A phenylalanine on a target helix, met by two aromatic rings of the antibody, is the landmark of this site on a bacterial HTH arsR-type domain-containing protein. The binder is an Fv with a heavy chain (HC) and a light chain (LC).

Target sequence: MSMQPGDETESTPHRHPPRSASGQPPASAMERTAQLFRALGDTPRLRLLHLLLEGEWCVSELVATTGEKFSTMSQRLRILRSEGLVNRRRDGNHIFYSLQDQHVADLIRTAVAHAMELESVDVPIDPNTDAD

Starting Fv: VH: QVQLQQSDAELVKPGASVKISCKASGYTFTSFVIHWVKQKPEQGLEWIGYILMSTGLTKYNEKFKGKATLTADKSSSTAYMQLNSLTSEDSAVYFCKMEPFDYWGQGTTLTVSS VL: DIVMTQSQKFMSTSLGNRVSVTCKASQNVDEFVAWFQQKPGQSPKTLIYSADLRASGVPDRFTGSGSGTDFTLTINNVQSEDLAEYFCQQYDDPPLTFGGGTKLEIK

This is the structural model for those sequences.
Amino acid sequence: MSMQPGDETESTPHRHPPRSASGQPPASAMERTAQLFRALGDTPRLRLLHLLLEGEWCVSELVATTGEKFSTMSQRLRILRSEGLVNRRRDGNHIFYSLQDQHVADLIRTAVAHAMELESVDVPIDPNTDAD
Amino acid sequence: QVQLQQSDAELVKPGASVKISCKASGYTFTSFVIHWVKQKPEQGLEWIGYILMSTGLTKYNEKFKGKATLTADKSSSTAYMQLNSLTSEDSAVYFCKMEPFDYWGQGTTLTVSS
Amino acid sequence: DIVMTQSQKFMSTSLGNRVSVTCKASQNVDEFVAWFQQKPGQSPKTLIYSADLRASGVPDRFTGSGSGTDFTLTINNVQSEDLAEYFCQQYDDPPLTFGGGTKLEIK
Repeated sequence: MSMQPGDETESTPHRHPPRSASGQPPASAMERTAQLFRALGDTPRLRLLHLLLEGEWCVSELVATTGEKFSTMSQRLRILRSEGLVNRRRDGNHIFYSLQDQHVADLIRTAVAHAMELESVDVPIDPNTDAD
Repeated sequence: QVQLQQSDAELVKPGASVKISCKASGYTFTSFVIHWVKQKPEQGLEWIGYILMSTGLTKYNEKFKGKATLTADKSSSTAYMQLNSLTSEDSAVYFCKMEPFDYWGQGTTLTVSS
Repeated sequence: DIVMTQSQKFMSTSLGNRVSVTCKASQNVDEFVAWFQQKPGQSPKTLIYSADLRASGVPDRFTGSGSGTDFTLTINNVQSEDLAEYFCQQYDDPPLTFGGGTKLEIK
């Protein structure tokens, strides 16, 4: 782009800034979003969140499904809850976990779907056909 | 009201096999784990293993591998424990128990006698 | 395997008294201990889970405490119906293991 200020007013209207600052989230929201992604940066936590896409689970079922110690699962759920990713509900002696809301569910679905697309693109070239 | 109903007492000969059932009813949640526990008066309580009713996944106390086989029929909400190659050491009361910890079956007494 | 030790096999007390049943784990199990009550000829009944949470329908006079390796079931204002055997159980790391039990007698 080689336009000069005077040239813009004579030949073509050029009144749009390339970018707008309106609607930017507060700095605190961006920091909180970064913290959220750091919490997601753990394969066991992601696997757990992916299980929760199916709905509400009791802790005992999560332990049985994953084969992990109760303390390991409980600690992981506590971290996810403190990060606002899961809800905890008690019904009598039963404790259930679910994804916090639809935004979290969509985030997990979209991230996994994108990762699966990268795997299909990143499939190694067959050494017999494309090596060298 | 949640109930775990176990099958009746069994009197069997050494070498035989037995299959004990545990039927769950009166619950409103869709997933639960059934544990099996052995009780002998002088040996107290021993955990045998569990089965996840939704998938049939099992975990066993190593002591009971080969002795006990846990299965489930999801459609009837019934868990089963088969005990093989019975000896007098298998004579006990066997309980099923739902997770979380507040629902126990009534117990099934197994007597292995020649 | 995690060994759960209840050092007192028998305890005797009077109505209205306070009694404490202890349980020691051979390694850290965090708060993942349950307490059961078993009356003669009956199935066990869950009193406490997560070391200090009462199961539904359990009277307030039953309290649990502890974490890590040392756990206590306390029965306040002992009643005649509390005649039973009490077991602790760890459920952190399979195989799940029980204490040997403590029989409570009421004079």

Every structure and outcome here comes from a computer model, with nothing measured in an assay. Numbering runs sequentially along each chain rather than following an antibody scheme, and residues without an HC or LC prefix belong to the target. Each mutant is compared with the parent sequence, the best design up to that point.

## Mutant 1: arginine in CDR-H1

What does HC F29R do?

Prediction: Computed binding goes up, and the swap is kept. HC F29 has no steady partner, whereas HC R29 forms a salt bridge with E56 and lies against F96. These gains apparently outweigh the nearby positive charge of R89.

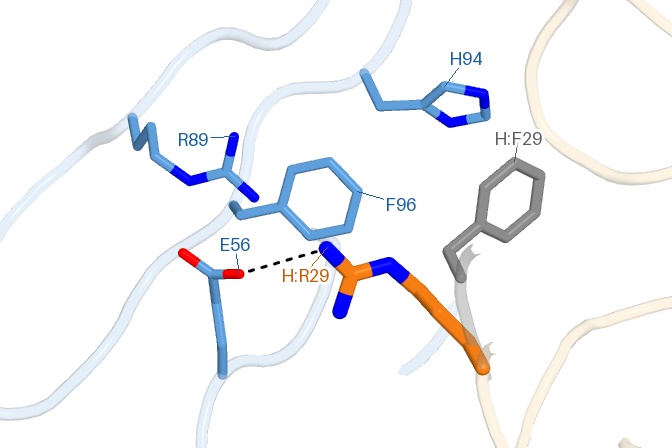
HC F29R near E56, R89 and F96, with the old side chain gray, the new one orange and target residues blue. The close-ups each come from a single predicted structure, whose polar contacts are dashed; a bond that most other predictions lack is treated as absent in the text.

## Mutant 2: CDR-H3 and CDR-L2

How do HC E99Y, LC L53E and LC R54G fare together?

Prediction: The mutant ranks better and becomes the parent sequence. HC E99 packs against S60 alone, while the larger tyrosine also reaches C58 and H94. LC E53 turns a glancing contact with R90 into a salt bridge, and LC G54 gives up only faint contacts. Both ring packing and charge pairing may help, but neither is tested alone.

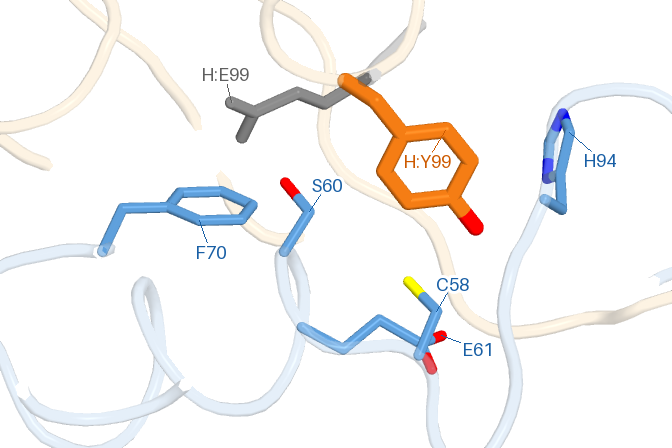
HC E99Y with C58, S60 and H94.

## Mutant 3: valine in CDR-H2

Does HC L57V matter?

Prediction: Predicted binding is essentially unchanged, so the parent sequence stays. Leucine only grazes A64 and T65, and valine grazes A64, suggesting a peripheral position. HC S31 loses its hydrogen bond to E61 at no evident cost.

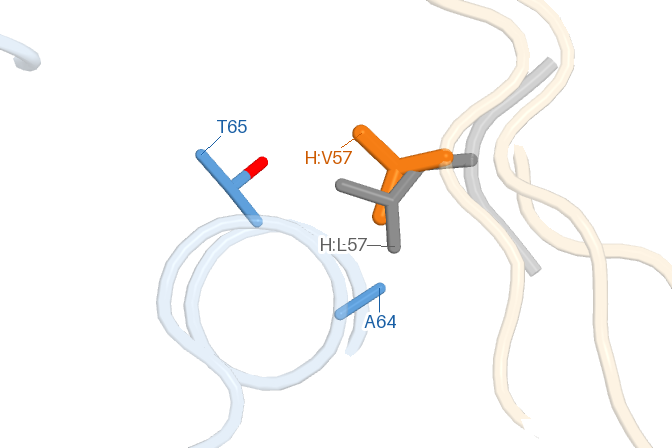
HC L57V beside A64 and T65.

## Mutant 4: arginine in CDR-H3

What follows from HC F101R?

Prediction: It ranks worse and is dropped. Phenylalanine brushes N93, and arginine does little more, brushing H94 too. Meanwhile HC R29 loses its bridge to E56, HC V33 leaves E61 and HC Y99 leaves H94, so the cost may lie in unsettling other residues.

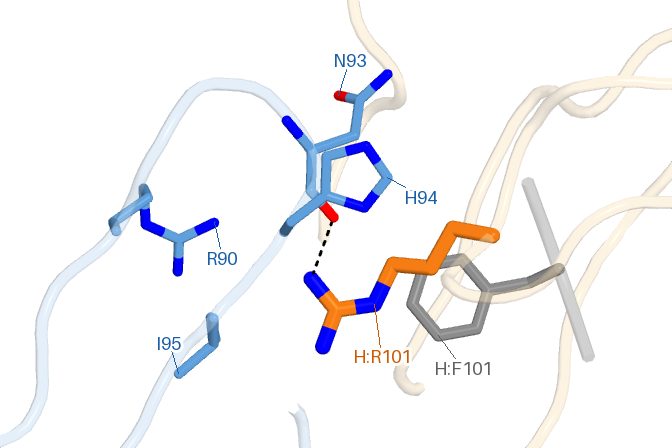
HC F101R with R90, N93 and H94.

## Mutant 5: neighbors in CDR-H3

What happens with HC D102K and HC Y103I?

Prediction: Computed binding goes down, and neither swap is kept. HC D102 packs against and hydrogen-bonds to both N93 and H94; lysine manages only a bond to the N93 backbone. HC I103 loses a faint touch on H94, and the bridge from HC R29 to E56 disappears. The short acid probably fits this turn better.

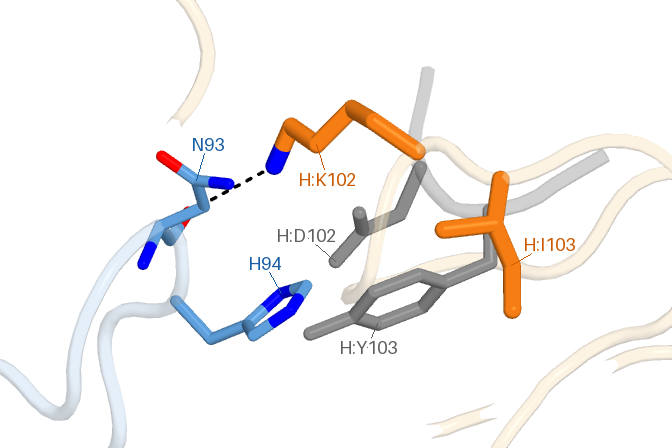
HC D102K and HC Y103I beside N93 and H94.

## Mutant 6: small polar side chains

How does the trio HC Y27T, HC D102S and LC D30N compare?

Prediction: It comes out behind and is set aside. HC T27 lacks the tyrosine's packing on H94, and HC S102 bonds to N93 but no longer to H94. LC N30 rests on S71 as the aspartate does. Thinner coverage of H94, along with HC R29 releasing E56, could explain the decline.

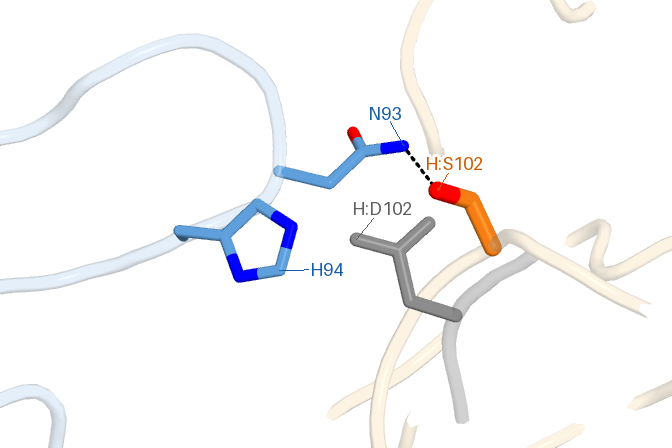
HC D102S next to N93 and H94.

## Mutant 7: loops and framework

What is the effect of HC V33K, LC Y49T and LC D93W?

Prediction: Predicted binding is greatly reduced, and the parent sequence stands. In the parent, HC V33 packs against E61, framework residue LC Y49 engages R90 and N93, and LC D93 lies against K69. The mutant cannot be placed reliably on the target, so contacts cannot identify the cause.

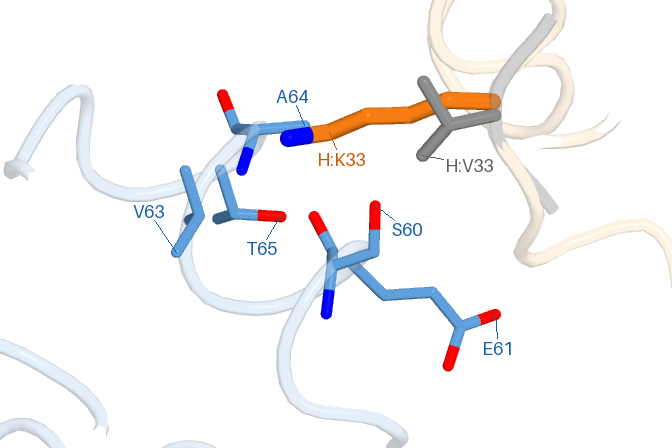
HC V33K, overlaid on the parent's pose, with S60, E61 and A64.

## Mutant 8: CDR-H1 and CDR-L1

Where do HC R29Y and LC D30L leave the design?

Prediction: It ranks worse, so both are discarded. HC Y29 still meets F96 but cannot replace the arginine's salt bridges, here to both E56 and E61. LC L30 loosens the aspartate's contact with S71. Lost charge pairing is a plausible cause, though either swap may contribute.

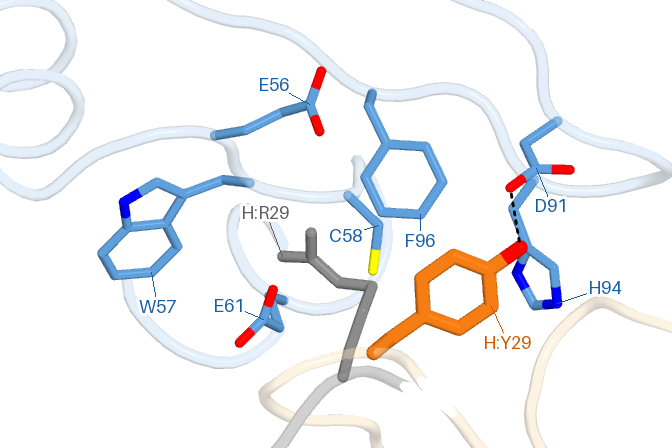
HC R29Y among E56, E61 and F96.

## Mutant 9: tyrosines and a glutamine

What if HC R29Y comes with HC D102Y and LC D93Q?

Prediction: Computed binding falls, and nothing carries forward. HC Y29 trades its salt bridges for a hydrogen bond to D91. HC Y102, perhaps too bulky for the turn, loses hold of N93 and H94, while LC Q93 preserves the packing on K69.

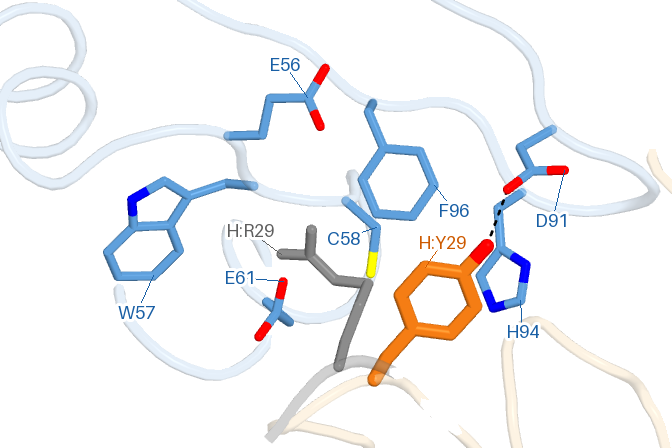
HC R29Y with E56, D91 and F96.

## Mutant 10: redistributing tyrosines

And HC R29Y alongside HC Y99E and LC F32Y?

Prediction: This combination comes out behind and is not adopted. HC Y29 reaches D91, H94 and F96, again without salt bridges. HC E99 merely skims S60, giving up the ring's packing on C58 and H94. LC Y32 adds a hydrogen bond to S74, seemingly too little to compensate.

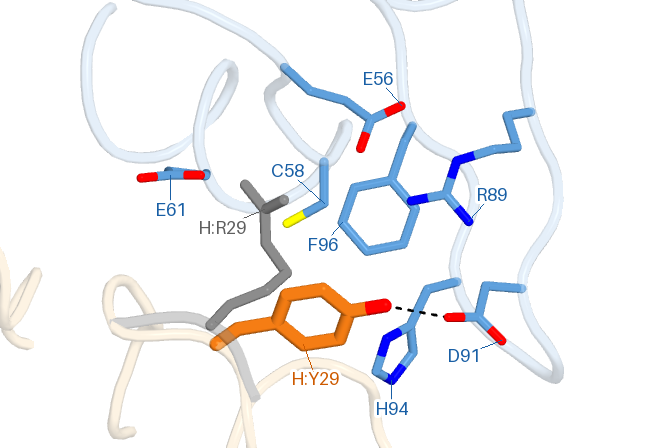
HC R29Y near E56, D91, H94 and F96.

## Mutant 11: hydroxyls in CDR-H3 and CDR-L3

What do HC F101Y and LC P94T bring?

Prediction: Predicted binding is improved, and both enter the parent sequence. Where phenylalanine hardly reaches N93, HC Y101 hydrogen-bonds to its backbone and packs against N93 and H94. Neither LC P94 nor LC T94 makes steady target contact. The tyrosine is thus the likelier contributor, although removing proline could act indirectly.

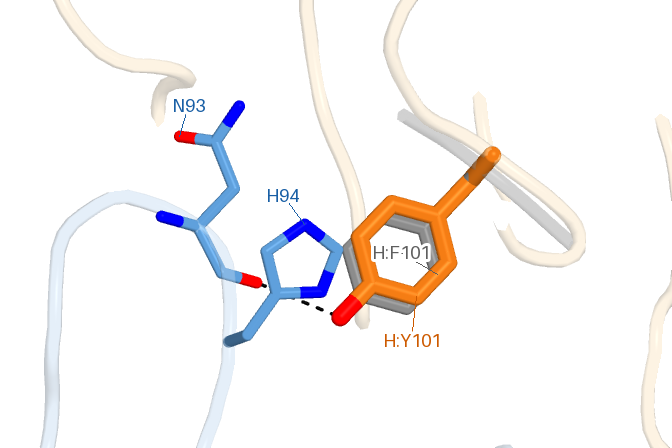
HC F101Y beside N93 and H94.

## Mutant 12: serine in CDR-L3

How does LC Y91S fare?

Prediction: Computed binding drops sharply, so tyrosine stays. Its ring packs against F70, which serine scarcely reaches. HC V33 and HC Y50 also lose contacts with A64, suggesting that this aromatic pairing helps seat both chains.

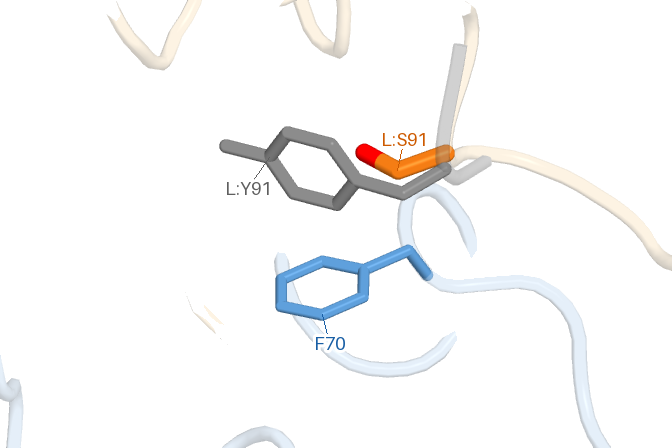
LC Y91S with F70.

## Mutant 13: LC framework and CDR-L3

What comes of LC Y49H with LC D92Y?

Prediction: The pair ranks far worse and is dropped. LC H49 loses the hydrogen bond to R90 and most contact with N93. LC D92 bonds to the F70 backbone and to both backbone and side chain of S71; tyrosine is left with a backbone bond and packing at S71. Either loss could be responsible.

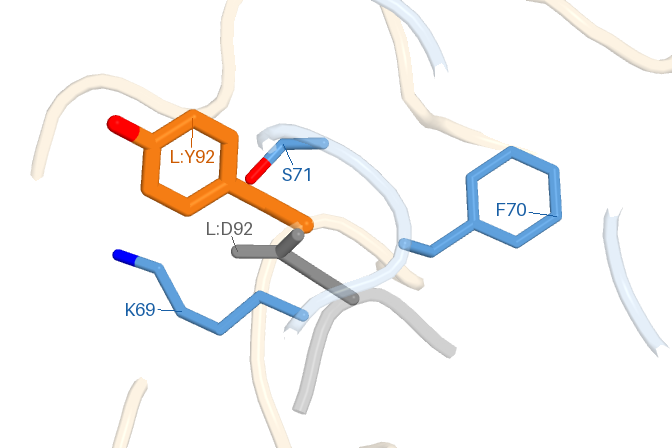
LC D92Y with K69, F70 and S71.

## Mutant 14: CDR-L1 and CDR-L3

What about LC F32G, LC D92I and LC D93Y?

Prediction: The mutant comes out far behind, leaving the parent sequence in place. The original residues together cover K69, F70, S71 and S74. No dependable pose emerges after the swaps, so blaming the missing ring or hydrogen bonds remains conjecture.

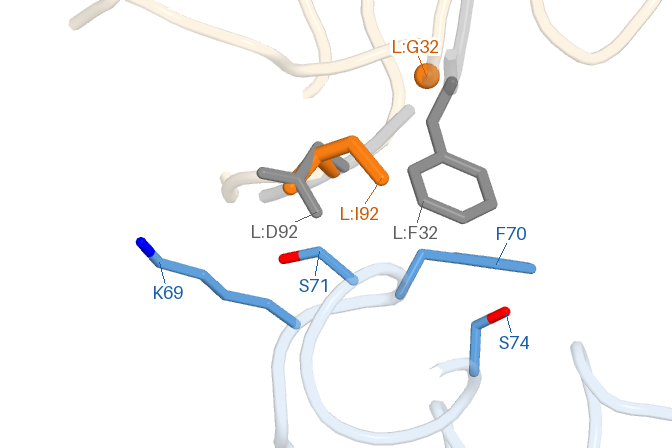
LC D92I and LC F32G, overlaid on the parent's pose, with K69, F70, S71 and S74.

## Mutant 15: acids in both chains

How do HC P100D and LC D92E affect the ranking?

Prediction: Predicted binding is reduced, and neither is retained. LC E92 keeps the aspartate's hydrogen bonds. HC D100 exchanges proline's packing on F70 for a bond to S60, while its CDR-H3 neighbors HC Y99 and HC Y101 lose contacts. Proline may hold that loop in shape, though the swaps are not separated.

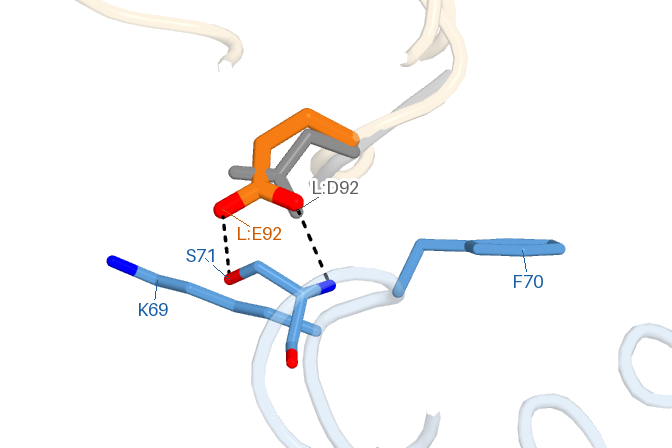
LC D92E beside K69, F70 and S71.

## What the target wants

Mutant 11 is the best design overall and ranks far better than the start. It carries HC F29R, HC E99Y, HC F101Y, LC L53E, LC R54G and LC P94T.

Final Fv: VH: QVQLQQSDAELVKPGASVKISCKASGYTRTSFVIHWVKQKPEQGLEWIGYILMSTGLTKYNEKFKGKATLTADKSSSTAYMQLNSLTSEDSAVYFCKMYPYDYWGQGTTLTVSS VL: DIVMTQSQKFMSTSLGNRVSVTCKASQNVDEFVAWFQQKPGQSPKTLIYSADEGASGVPDRFTGSGSGTDFTLTINNVQSEDLAEYFCQQYDDTPLTFGGGTKLEIK

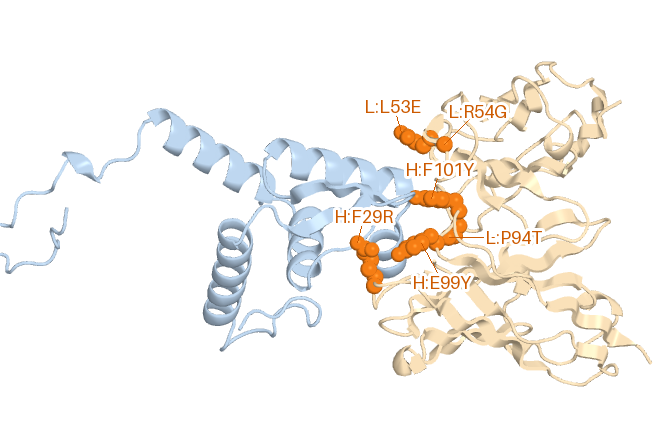
The final complex, with the target pale blue, the binder pale orange and side chains changed from the start as orange spheres.

Around F70 and S71, the predictions favor rings for packing, at LC Y91, LC F32 and HC P100, and an acid for hydrogen bonding, at LC D92. At N93 and H94 they favor the polar aromatics HC Y99, HC Y101 and LC Y49, with the short acid HC D102. Near E56 they favor the long, positive HC R29, while compact HC V33 rests against E61 and A64.

Single swaps support arginine at HC 29 and warn against serine at LC 91 or arginine at HC 101. The other preferences rest on combined swaps, which argue against stripping rings from around F70 or replacing LC D92 or HC D102 with bulky side chains.